Shaping an antibody Fv against a thioredoxin

Our starting design is an antibody Fv, a VH domain paired with a VL domain, and it has no well-defined position on its target. That target is a thioredoxin, a small redox protein, from Oscillatoriales.

Here is the target: MTANPIDLTTESFKSEVIESTDPVLVDFFAPWCGPCRVMNPLVATIAQDYAGVLKVAKLNVDDAPAIASQYKITAIPSLLVFRNGEVIEHLPGLISQAKLKERLQSLGLAPTALV

And here is the starting Fv: VH: EVKLHQSGAELVNPGASVKISCKAPGYSLTMSFIEWVKQRPGHGLEWIGEIFLLLEVTNYNEKFKDKATFTADTSSNTAYMQLSSLTSDDSAVYYCAKERYDYWGQGTTVTVSS VL: DIELTQSPSSMYASLGERVTITCKASQDVSYYINWFQQKPGKSPKTLIYHADTLEDGVPSRFSGSGSGQDYSLIISSLEFEDMGIYYCLQLEEPPWTFGGGTKLELK

Folding the sequences together gives this model.
């Protein structure tokens, strides 16, 4: 089973993130951002490892500035975890895979796939 | 006026290697990709690849993966490109640029003798 | 690889003339087009990023427009210092690729 991060738009944010029945990890990024590009493989790995228990999505702040402003994104990359439409974790800046998995575990989220 | 400083011109023999440096005065390159670009007279510009200095994450244009090698030294705020097995086709001006191409180096001319 | 086709490859224009240079991408690049100028013997100088945003210090006679696959650089009133070669560059997806250039010469 392979899962990829969902590409969000301003129009899809409400239905994909706010109204999601699963927790959602949203990667706020821009293509011009070097650290964001370094994190791309990490975000993809998380989407695969947490398929079925965590929805992973990406939002290009150039395409959705109003949403970035609403959640006070002042630096990128920033990872936000949503549960029941509310932000329960805000991780600004470049982060390692191990650290991210540790933070997700502290929120009660664990990888679904062993194989 | 130049925002990135590159090492000087090189005249080298075929088969040799050359290492070009790219350094920023007064600001950090550590959290940035440095892009490398080749320009030959009449042939326009070609992206060689890039390196993220802090982690030495490299991405190469497939055309150059056997030609160029990127390294970095964060303590000296410097990116490096080594070009190996030089031929006359490698004679060009080589530029470094900061990600988004908002800052460019002055260029390094490499001339491979016949 | 995304291919960028610039038109024209060269042109002559008079001082005060409105100049338009086009860049067509082989696929949608979502506004991730930069425009830069290169004068003989000089390093490139970025004029426009993200299709239509002027870099700091660039005269307001320069502007960019376009969407999807089709982008333009416009000089509203040509000045002598604007002579040189203009390039577009896409930053939508690697490998980063450049247009072939447009040489702008005084008529």
């Amino acid at each position: 089973m392979t899962a990829n991060p969902i590409d969000l738009t301003t129009e899809s944010f409400k239905s994909e993130v706010i109204e999601s029945t699963d927790p959602v990890l949203v990667d706020f990024f821009a293509p011009w951002c070097g650290p964001c590009r370094v994190m791309n493989p990490l975000v993809a790995t998380i989407a695969q490892d947490y398929a079925g228990v965590l929805k992973v999505a990406k939002l290009n702040v150039d395409d959705a500035p109003a949403i970035a402003s609403q959640y006070k994104i002042t630096a990128i990359p920033s990872l936000l975890v949503f549960r029941n439409g509310e932000v329960i974790e805000h991780l600004p800046g470049l982060i390692s895979q191990a650290k991210l998995k540790e933070r997700l575990q502290s929120l009660g989220l664990a990888p679904t796939a062993l194989v | 006026e130049v925002k990135l400083h590159q090492s000087g011109a090189e005249l080298v023999n075929p088969g040799a290697s050359v290492k070009i440096s790219c350094k920023a005065p007064g600001y950090s390159l550590t959290m940035s990709f440095i892009e490398w670009v080749k320009q030959r007279p009449g042939h326009g510009l070609e992206w060689i690849g890039e390196i993220f200095l802090l982690l030495e994450v490299t991405n190469y244009n497939e055309k150059f993966k056997d030609k160029a090698t990127f390294t970095a030294d964060t303590s000296s705020n410097t990116a490096y490109m080594q070009l190996s097995s030089l031929t006359s086709d490698d004679s060009a001006v080589y530029y470094c640029a900061k990600e988004r191409y908002d800052y460019w180096g002055q260029g390094t001319t490499v001339t491979v003798s016949s | 690889d995304i291919e960028l086709t610039q038109s024209p490859s060269s042109m002559y224009a008079s001082l005060g003339e409105r100049v338009t240079i086009t860049c067509k991408a082989s696929q949608d690049v979502s506004y991730y087009i930069n425009w830069f100028q290169q004068k003989p013997g000089k390093s490139p100088k970025t004029l426009i990023y993200h299709a239509d945003t002027l870099e700091d210090g660039v005269p307001s006679r320069f502007s960019g427009s376009g969407s999807g696959q089709d982008y333009s650089l416009i000089i509203s009133s040509l000045e002598f210092e604007d002579m040189g070669i203009y390039y577009c560059l896409q930053l939508e997806e690697p490998p980063w690729t450049f247009g072939g250039g447009t040489k702008l010469e005084l008529k």

Every structure and verdict on binding comes from computation, and none has been checked by experiment. Residues are numbered sequentially along each chain, without an antibody numbering scheme. Each variant is built on, and compared with, the best design so far, which we call the template.

1. We begin in CDR-H1, with histidine in place of VH Phe33, a replacement predicted to weaken binding. The ring becomes smaller and more polar. Neither design settles convincingly on the target, so we have no contacts to explain the difference.

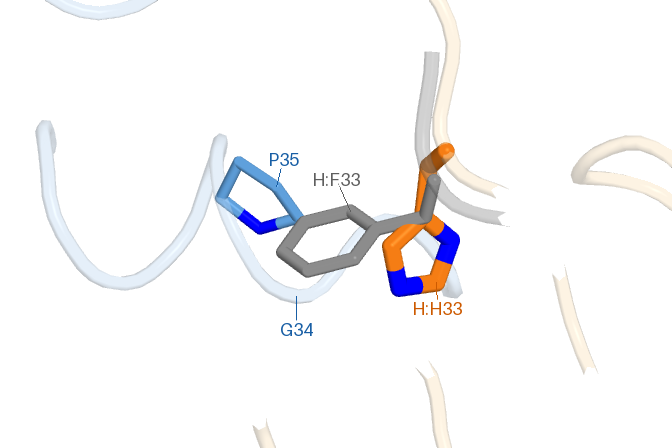
Histidine in place of VH Phe33 near target Gly34 and Pro35, with the template laid onto the variant's pose, the old side chain gray, the new one orange and target residues blue. The close-ups each come from a single predicted structure, whose polar contacts are dashed; the text counts only contacts that most of the models share.

2. Phenylalanine in place of VH Arg100, in CDR-H3, is expected to hurt. A flexible, positively charged side chain gives way to a rigid hydrophobic one. The placement is uncertain before and after, and the cause remains open.

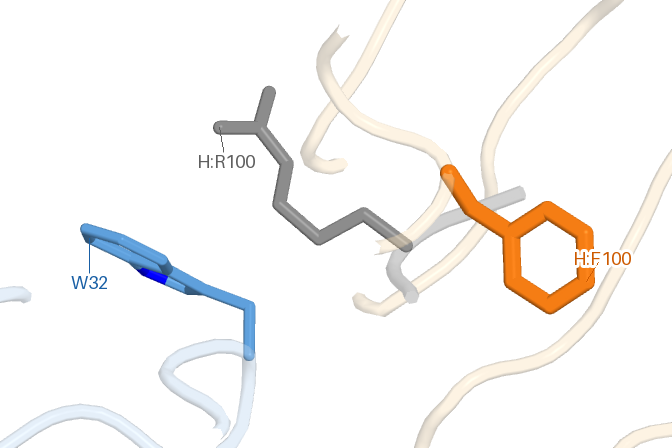
Phenylalanine in place of VH Arg100, with target Trp32.

3. Back in CDR-H1, tyrosine in place of VH Phe33 is predicted to be deleterious. It adds only a hydroxyl, but without a dependable pose we cannot say what that group meets.

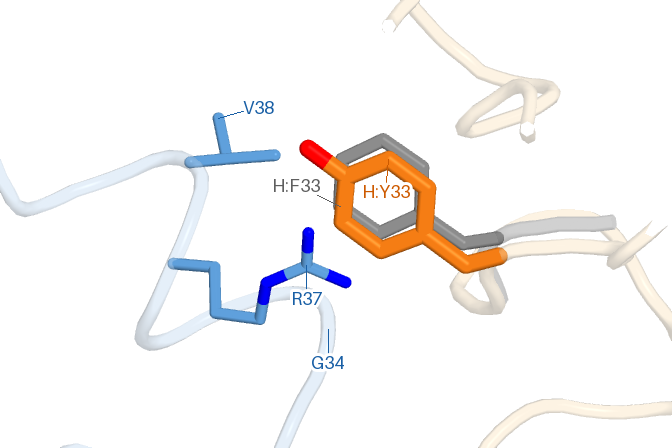
Tyrosine in place of VH Phe33, with target Gly34, Arg37 and Val38.

4. Glycine in place of VH Arg100 is predicted to strengthen binding, and this variant becomes the template. The Fv now has a defined position, although the glycine itself makes no lasting contact with the target. Removing the side chain may let CDR-H3 flex, or let its neighbours approach more closely.

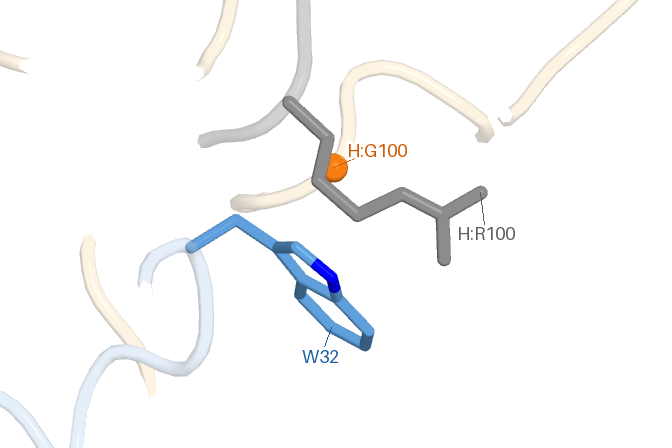
Glycine in place of VH Arg100, with target Trp32.

5. Next we pair phenylalanine in place of VH Gly100 with methionine in place of VL Tyr32, in CDR-L1. The combination is expected to hurt. In the template, the tyrosine lies against target Pro31, Trp32 and Asp62 and hydrogen-bonds to Asn60 and Asp62. Methionine cannot supply that hydroxyl, and phenylalanine returns bulk to CDR-H3. The pose becomes uncertain, and either change could be responsible.

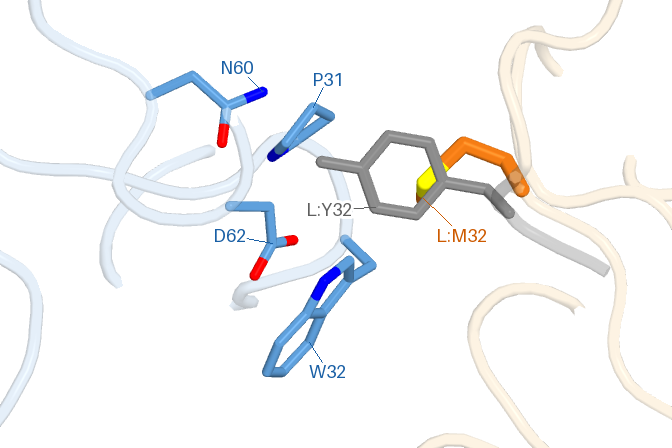
Methionine in place of VL Tyr32, laid onto the template's pose, with target Pro31, Trp32, Asn60 and Asp62.

6. Asparagine in place of VH Glu99, in CDR-H3, together with lysine in place of VL His50, in CDR-L2, is predicted to weaken binding sharply. The glutamate had hydrogen-bonded to the backbone of target Gly34, and the histidine had rested against target Asp62. Lysine might seem a natural partner for an aspartate, yet the variant has no reliable placement. The shorter asparagine may fall short of the backbone, though we cannot separate the effects.

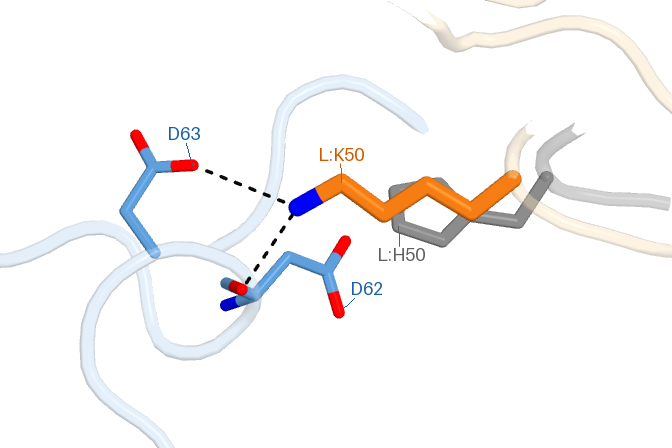
Lysine in place of VL His50, with target Asp62 and Asp63.

7. Now take asparagine in place of VH Phe33 and glutamate in place of VL Tyr32. The pair is predicted to be strongly deleterious. The template's phenylalanine covers Gly34, Arg37 and Val38 on a target helix, while its tyrosine meets the target loops around Trp32 and Asp62. Both rings are lost, along with the defined pose. Plausibly asparagine is too small and polar for the helix, and glutamate is repelled by Asp62.

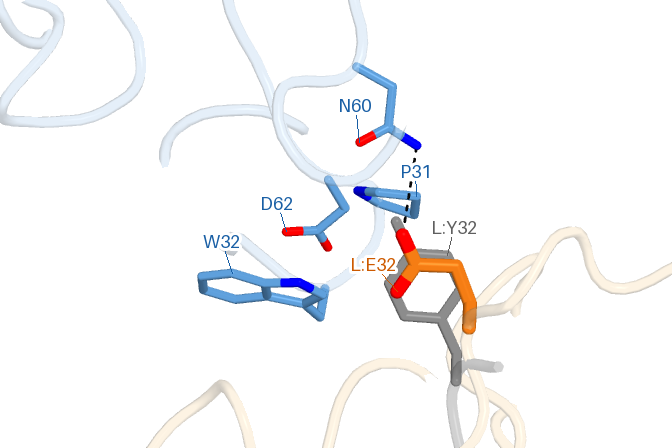
Glutamate in place of VL Tyr32, with target Pro31, Trp32, Asn60 and Asp62.

8. Lysine in place of VL Ser30, in CDR-L1, and leucine in place of VL Pro94, in CDR-L3, are together predicted to be beneficial. Both go into the template. Position 30 has no persistent target contact in either form, and leucine only grazes target Arg37, as proline did. The new contact appears elsewhere, between VH Val57 and target Val38. That suggests a small adjustment in how the Fv sits, which we cannot assign to either replacement.

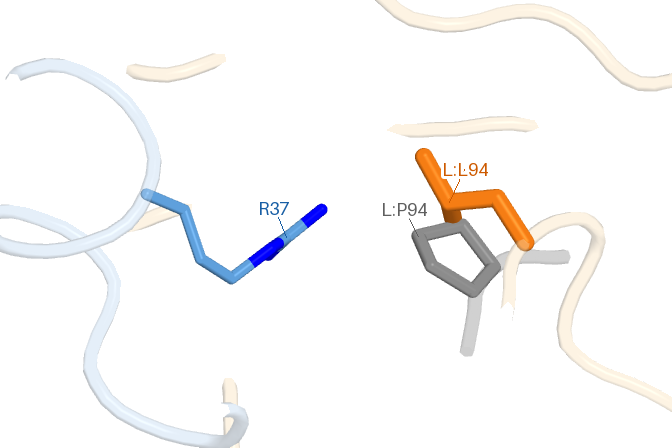
Leucine in place of VL Pro94, with target Arg37.

9. With leucine in place of VH Phe33 and asparagine in place of VL Leu94, binding is predicted to be much weaker. The ring over target Gly34, Arg37 and Val38 is gone, the residue beside Arg37 turns polar, and no clear pose remains. A branched side chain may cover the helix less well than a flat ring, but the asparagine could also contribute.

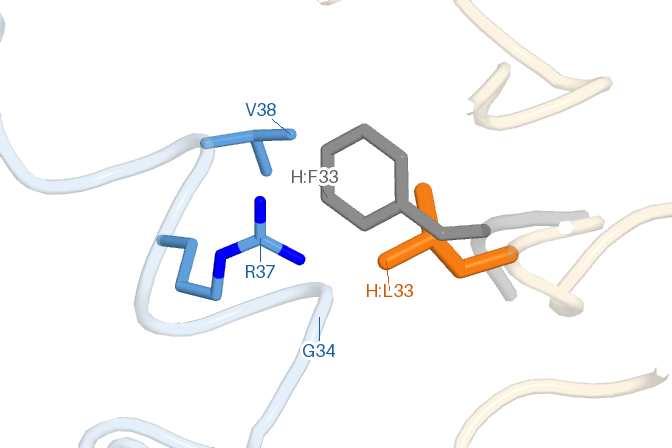
Leucine in place of VH Phe33, laid onto the template's pose, with target Gly34, Arg37 and Val38.

10. We return to tyrosine in place of VH Phe33, now on a template with a defined pose. It is expected to hurt. Tyrosine touches the same target residues, Gly34, Arg37 and Val38, so the contacts do not explain the loss. Perhaps the hydroxyl gives up water without finding a good partner.

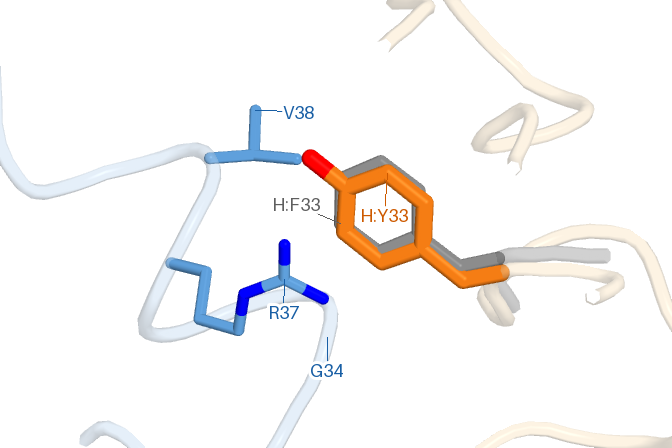
Tyrosine in place of VH Phe33, with target Gly34, Arg37 and Val38.

11. On its own, phenylalanine in place of VH Gly100 is predicted to be highly deleterious. The glycine has no stable target contact to lose, yet the Fv's placement becomes doubtful. We can infer that this part of CDR-H3 needs either free space or glycine's backbone freedom.

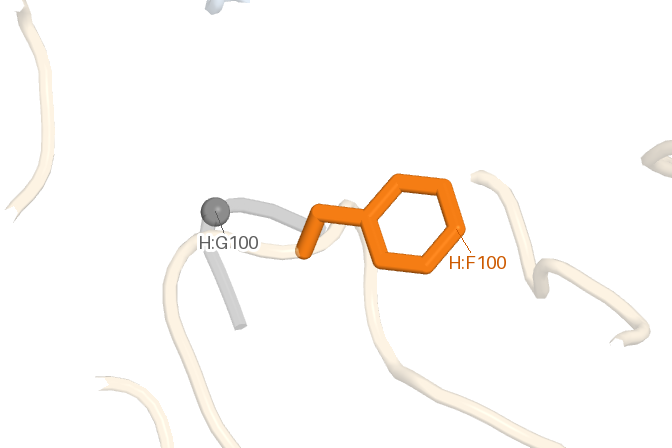
Phenylalanine in place of VH Gly100, with no target residue near enough to draw.

12. Valine in place of VH Glu35, in CDR-H1, combined with isoleucine in place of VL Leu94, is expected to hurt badly. Both original residues only brush target Arg37, but the variant no longer docks convincingly. Removing a negative charge near that arginine is a possible cause, as is altering the shape of CDR-L3.

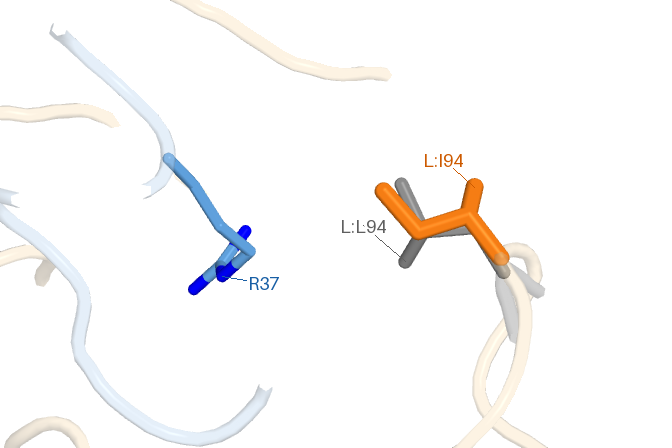
Isoleucine in place of VL Leu94, with target Arg37.

13. In CDR-L1, methionine in place of VL Tyr32 and phenylalanine in place of VL Ile33 are jointly predicted to strengthen binding, giving us a new template. Methionine keeps the packing against target Pro31 and Trp32 but gives up the contacts with Asn60 and Asp62. Its neighbour, VL Tyr31, takes over those hydrogen bonds and also leans on Pro31. Meanwhile, VH Val57 leaves target Val38. VL position 33 stays off the target, so the phenylalanine may act by reshaping the loop, though its share is unknown.

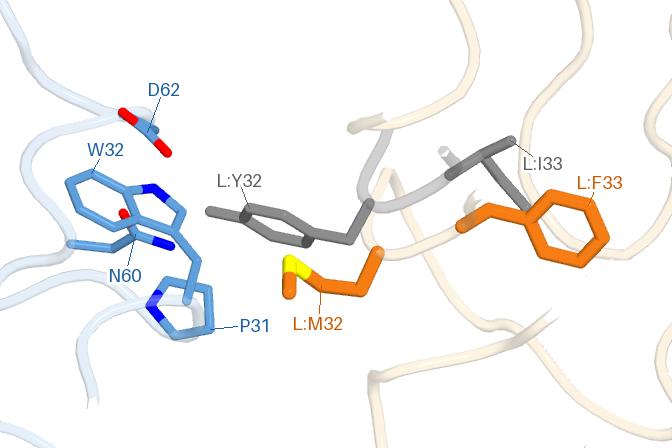
Methionine in place of VL Tyr32 and phenylalanine in place of VL Ile33, with target Pro31, Trp32, Asn60 and Asp62.

14. Methionine in place of VL Tyr49, a framework residue just before CDR-L2, is predicted to be neutral. Neither side chain holds a contact with the target, which fits that result. The template keeps its tyrosine.

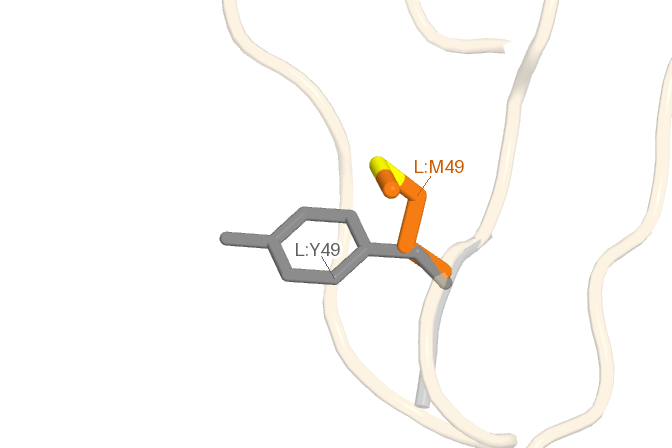
Methionine in place of VL Tyr49, with no target residue near enough to draw.

15. Putting tyrosine in place of VH Phe33 and phenylalanine in place of VH Gly100 is predicted to weaken binding greatly. The Fv adopts a different pose. Tyrosine leaves target Gly34 and Arg37, hydrogen-bonds to the Val38 backbone, and lies against Val38, Pro41 and Leu42. The new phenylalanine meets target Val38, Leu42, Leu94, Ile95 and Ser96. These contacts look chemically reasonable, but apparently do not make up for leaving the earlier arrangement.

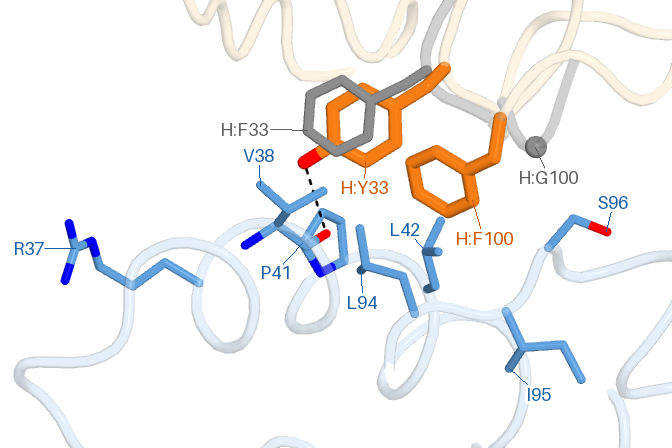
Tyrosine in place of VH Phe33 and phenylalanine in place of VH Gly100, with the template laid onto the variant's pose, near target Val38, Pro41, Leu42 and Leu94.

16. For tyrosine in place of VH Phe33 plus methionine in place of VL Tyr49, the prediction is strongly deleterious. The new tyrosine still covers target Gly34, Arg37 and Val38, and the methionine stays clear of the interface. Their earlier results alone make the tyrosine the likelier cause, but the contacts do not account for so large a drop.

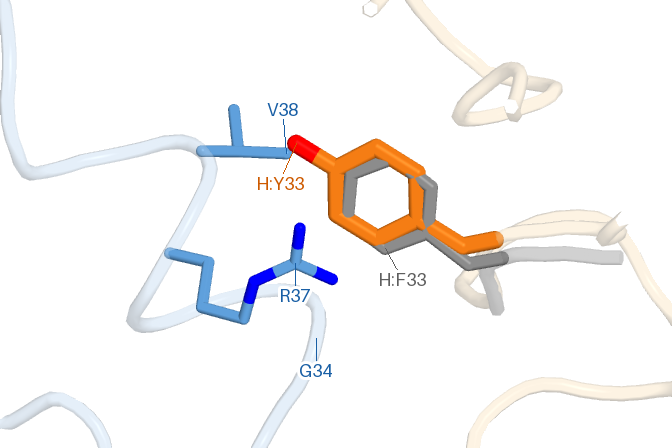
Tyrosine in place of VH Phe33, with target Gly34, Arg37 and Val38.

17. Phenylalanine in place of VH Gly100, alone on the current template, is expected to hurt considerably. The ring finds no steady partner on the target, and the effect shows up in the other chain. VL Tyr31 shifts onto target Trp32, losing its packing on Pro31 and its hydrogen bond to Asn60. Bulk in CDR-H3 seems to disturb how CDR-L1 sits.

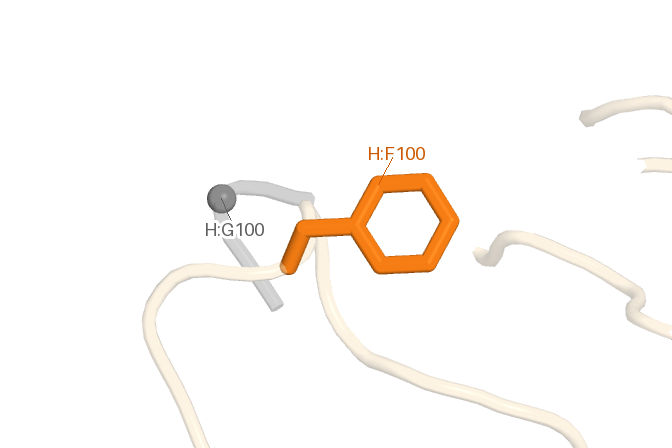
Phenylalanine in place of VH Gly100, with the template laid onto the variant's pose and no target residue near enough to draw.

18. Phenylalanine in place of VH Gly100, accompanied by methionine in place of VL Tyr49, is predicted to weaken binding severely. Here the ring reaches target Trp32, Cys33 and Arg37. The methionine and VL Leu91 also press on Trp32, and VL His50 hydrogen-bonds to it. But VL Tyr31 loses its hold on target Pro31, Asn60 and Asp62. Gathering around the tryptophan appears to be a poor trade for those interactions.

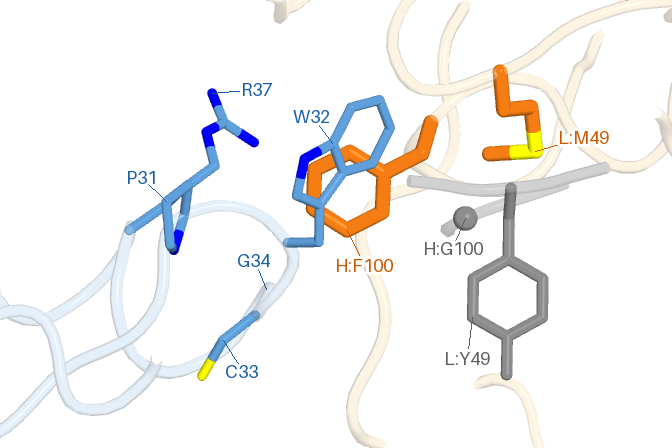
Phenylalanine in place of VH Gly100 and methionine in place of VL Tyr49, with target Pro31, Trp32, Cys33, Gly34 and Arg37.

The best design overall is variant 13, which carries VH Gly100 and VL Lys30, Met32, Phe33 and Leu94. It is predicted to bind far better than the starting Fv, with moderate confidence in the modelled interface.

Its sequence is: VH: EVKLHQSGAELVNPGASVKISCKAPGYSLTMSFIEWVKQRPGHGLEWIGEIFLLLEVTNYNEKFKDKATFTADTSSNTAYMQLSSLTSDDSAVYYCAKEGYDYWGQGTTVTVSS VL: DIELTQSPSSMYASLGERVTITCKASQDVKYMFNWFQQKPGKSPKTLIYHADTLEDGVPSRFSGSGSGQDYSLIISSLEFEDMGIYYCLQLEELPWTFGGGTKLELK

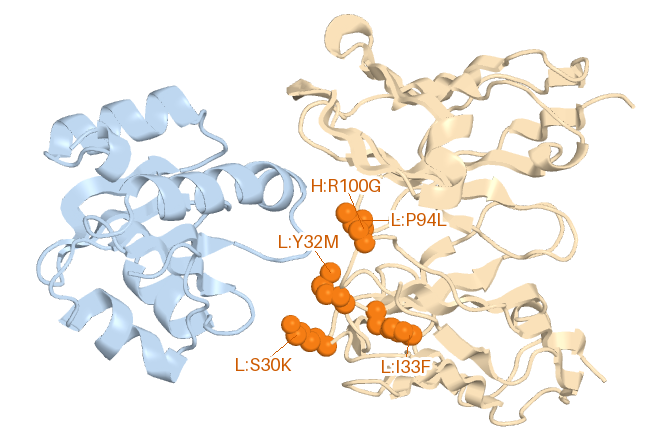
The final complex, with the target pale blue, the Fv pale orange and the side chains that differ from the start as orange spheres.

So what does this target want? Along its helix, the predictions favor hydrophobic cover. VH Phe33 lies over target Gly34, Arg37 and Val38, and no variant that replaces it improves on its template. VH Met31 and Phe52 both meet target Pro35 and Leu94, with Phe52 also reaching Val38. Target Arg37 has an acidic partner in VH Glu50, which forms a salt bridge, and an aromatic one in VL Trp96. Of these binder positions, only VH 33 is tested by replacement.

At the target's loops, the predictions favor nonpolar packing alongside a hydrogen-bonding group. VL Met32 covers Pro31 and Trp32, and VL His50 adds a ring against Trp32. VL Tyr31 packs on Pro31 and Asp62 while hydrogen-bonding to Asn60 and Asp62, a polar role that Tyr32 fills in earlier templates.

Finally, the predictions favor glycine at VH 100. They argue against a bulky residue there, against even an added hydroxyl on VH Phe33, and against new contacts that come at the expense of VL Tyr31. They also suggest caution in removing VH Glu35 or Glu99, or placing an acid at VL 32, although that evidence comes only from paired replacements.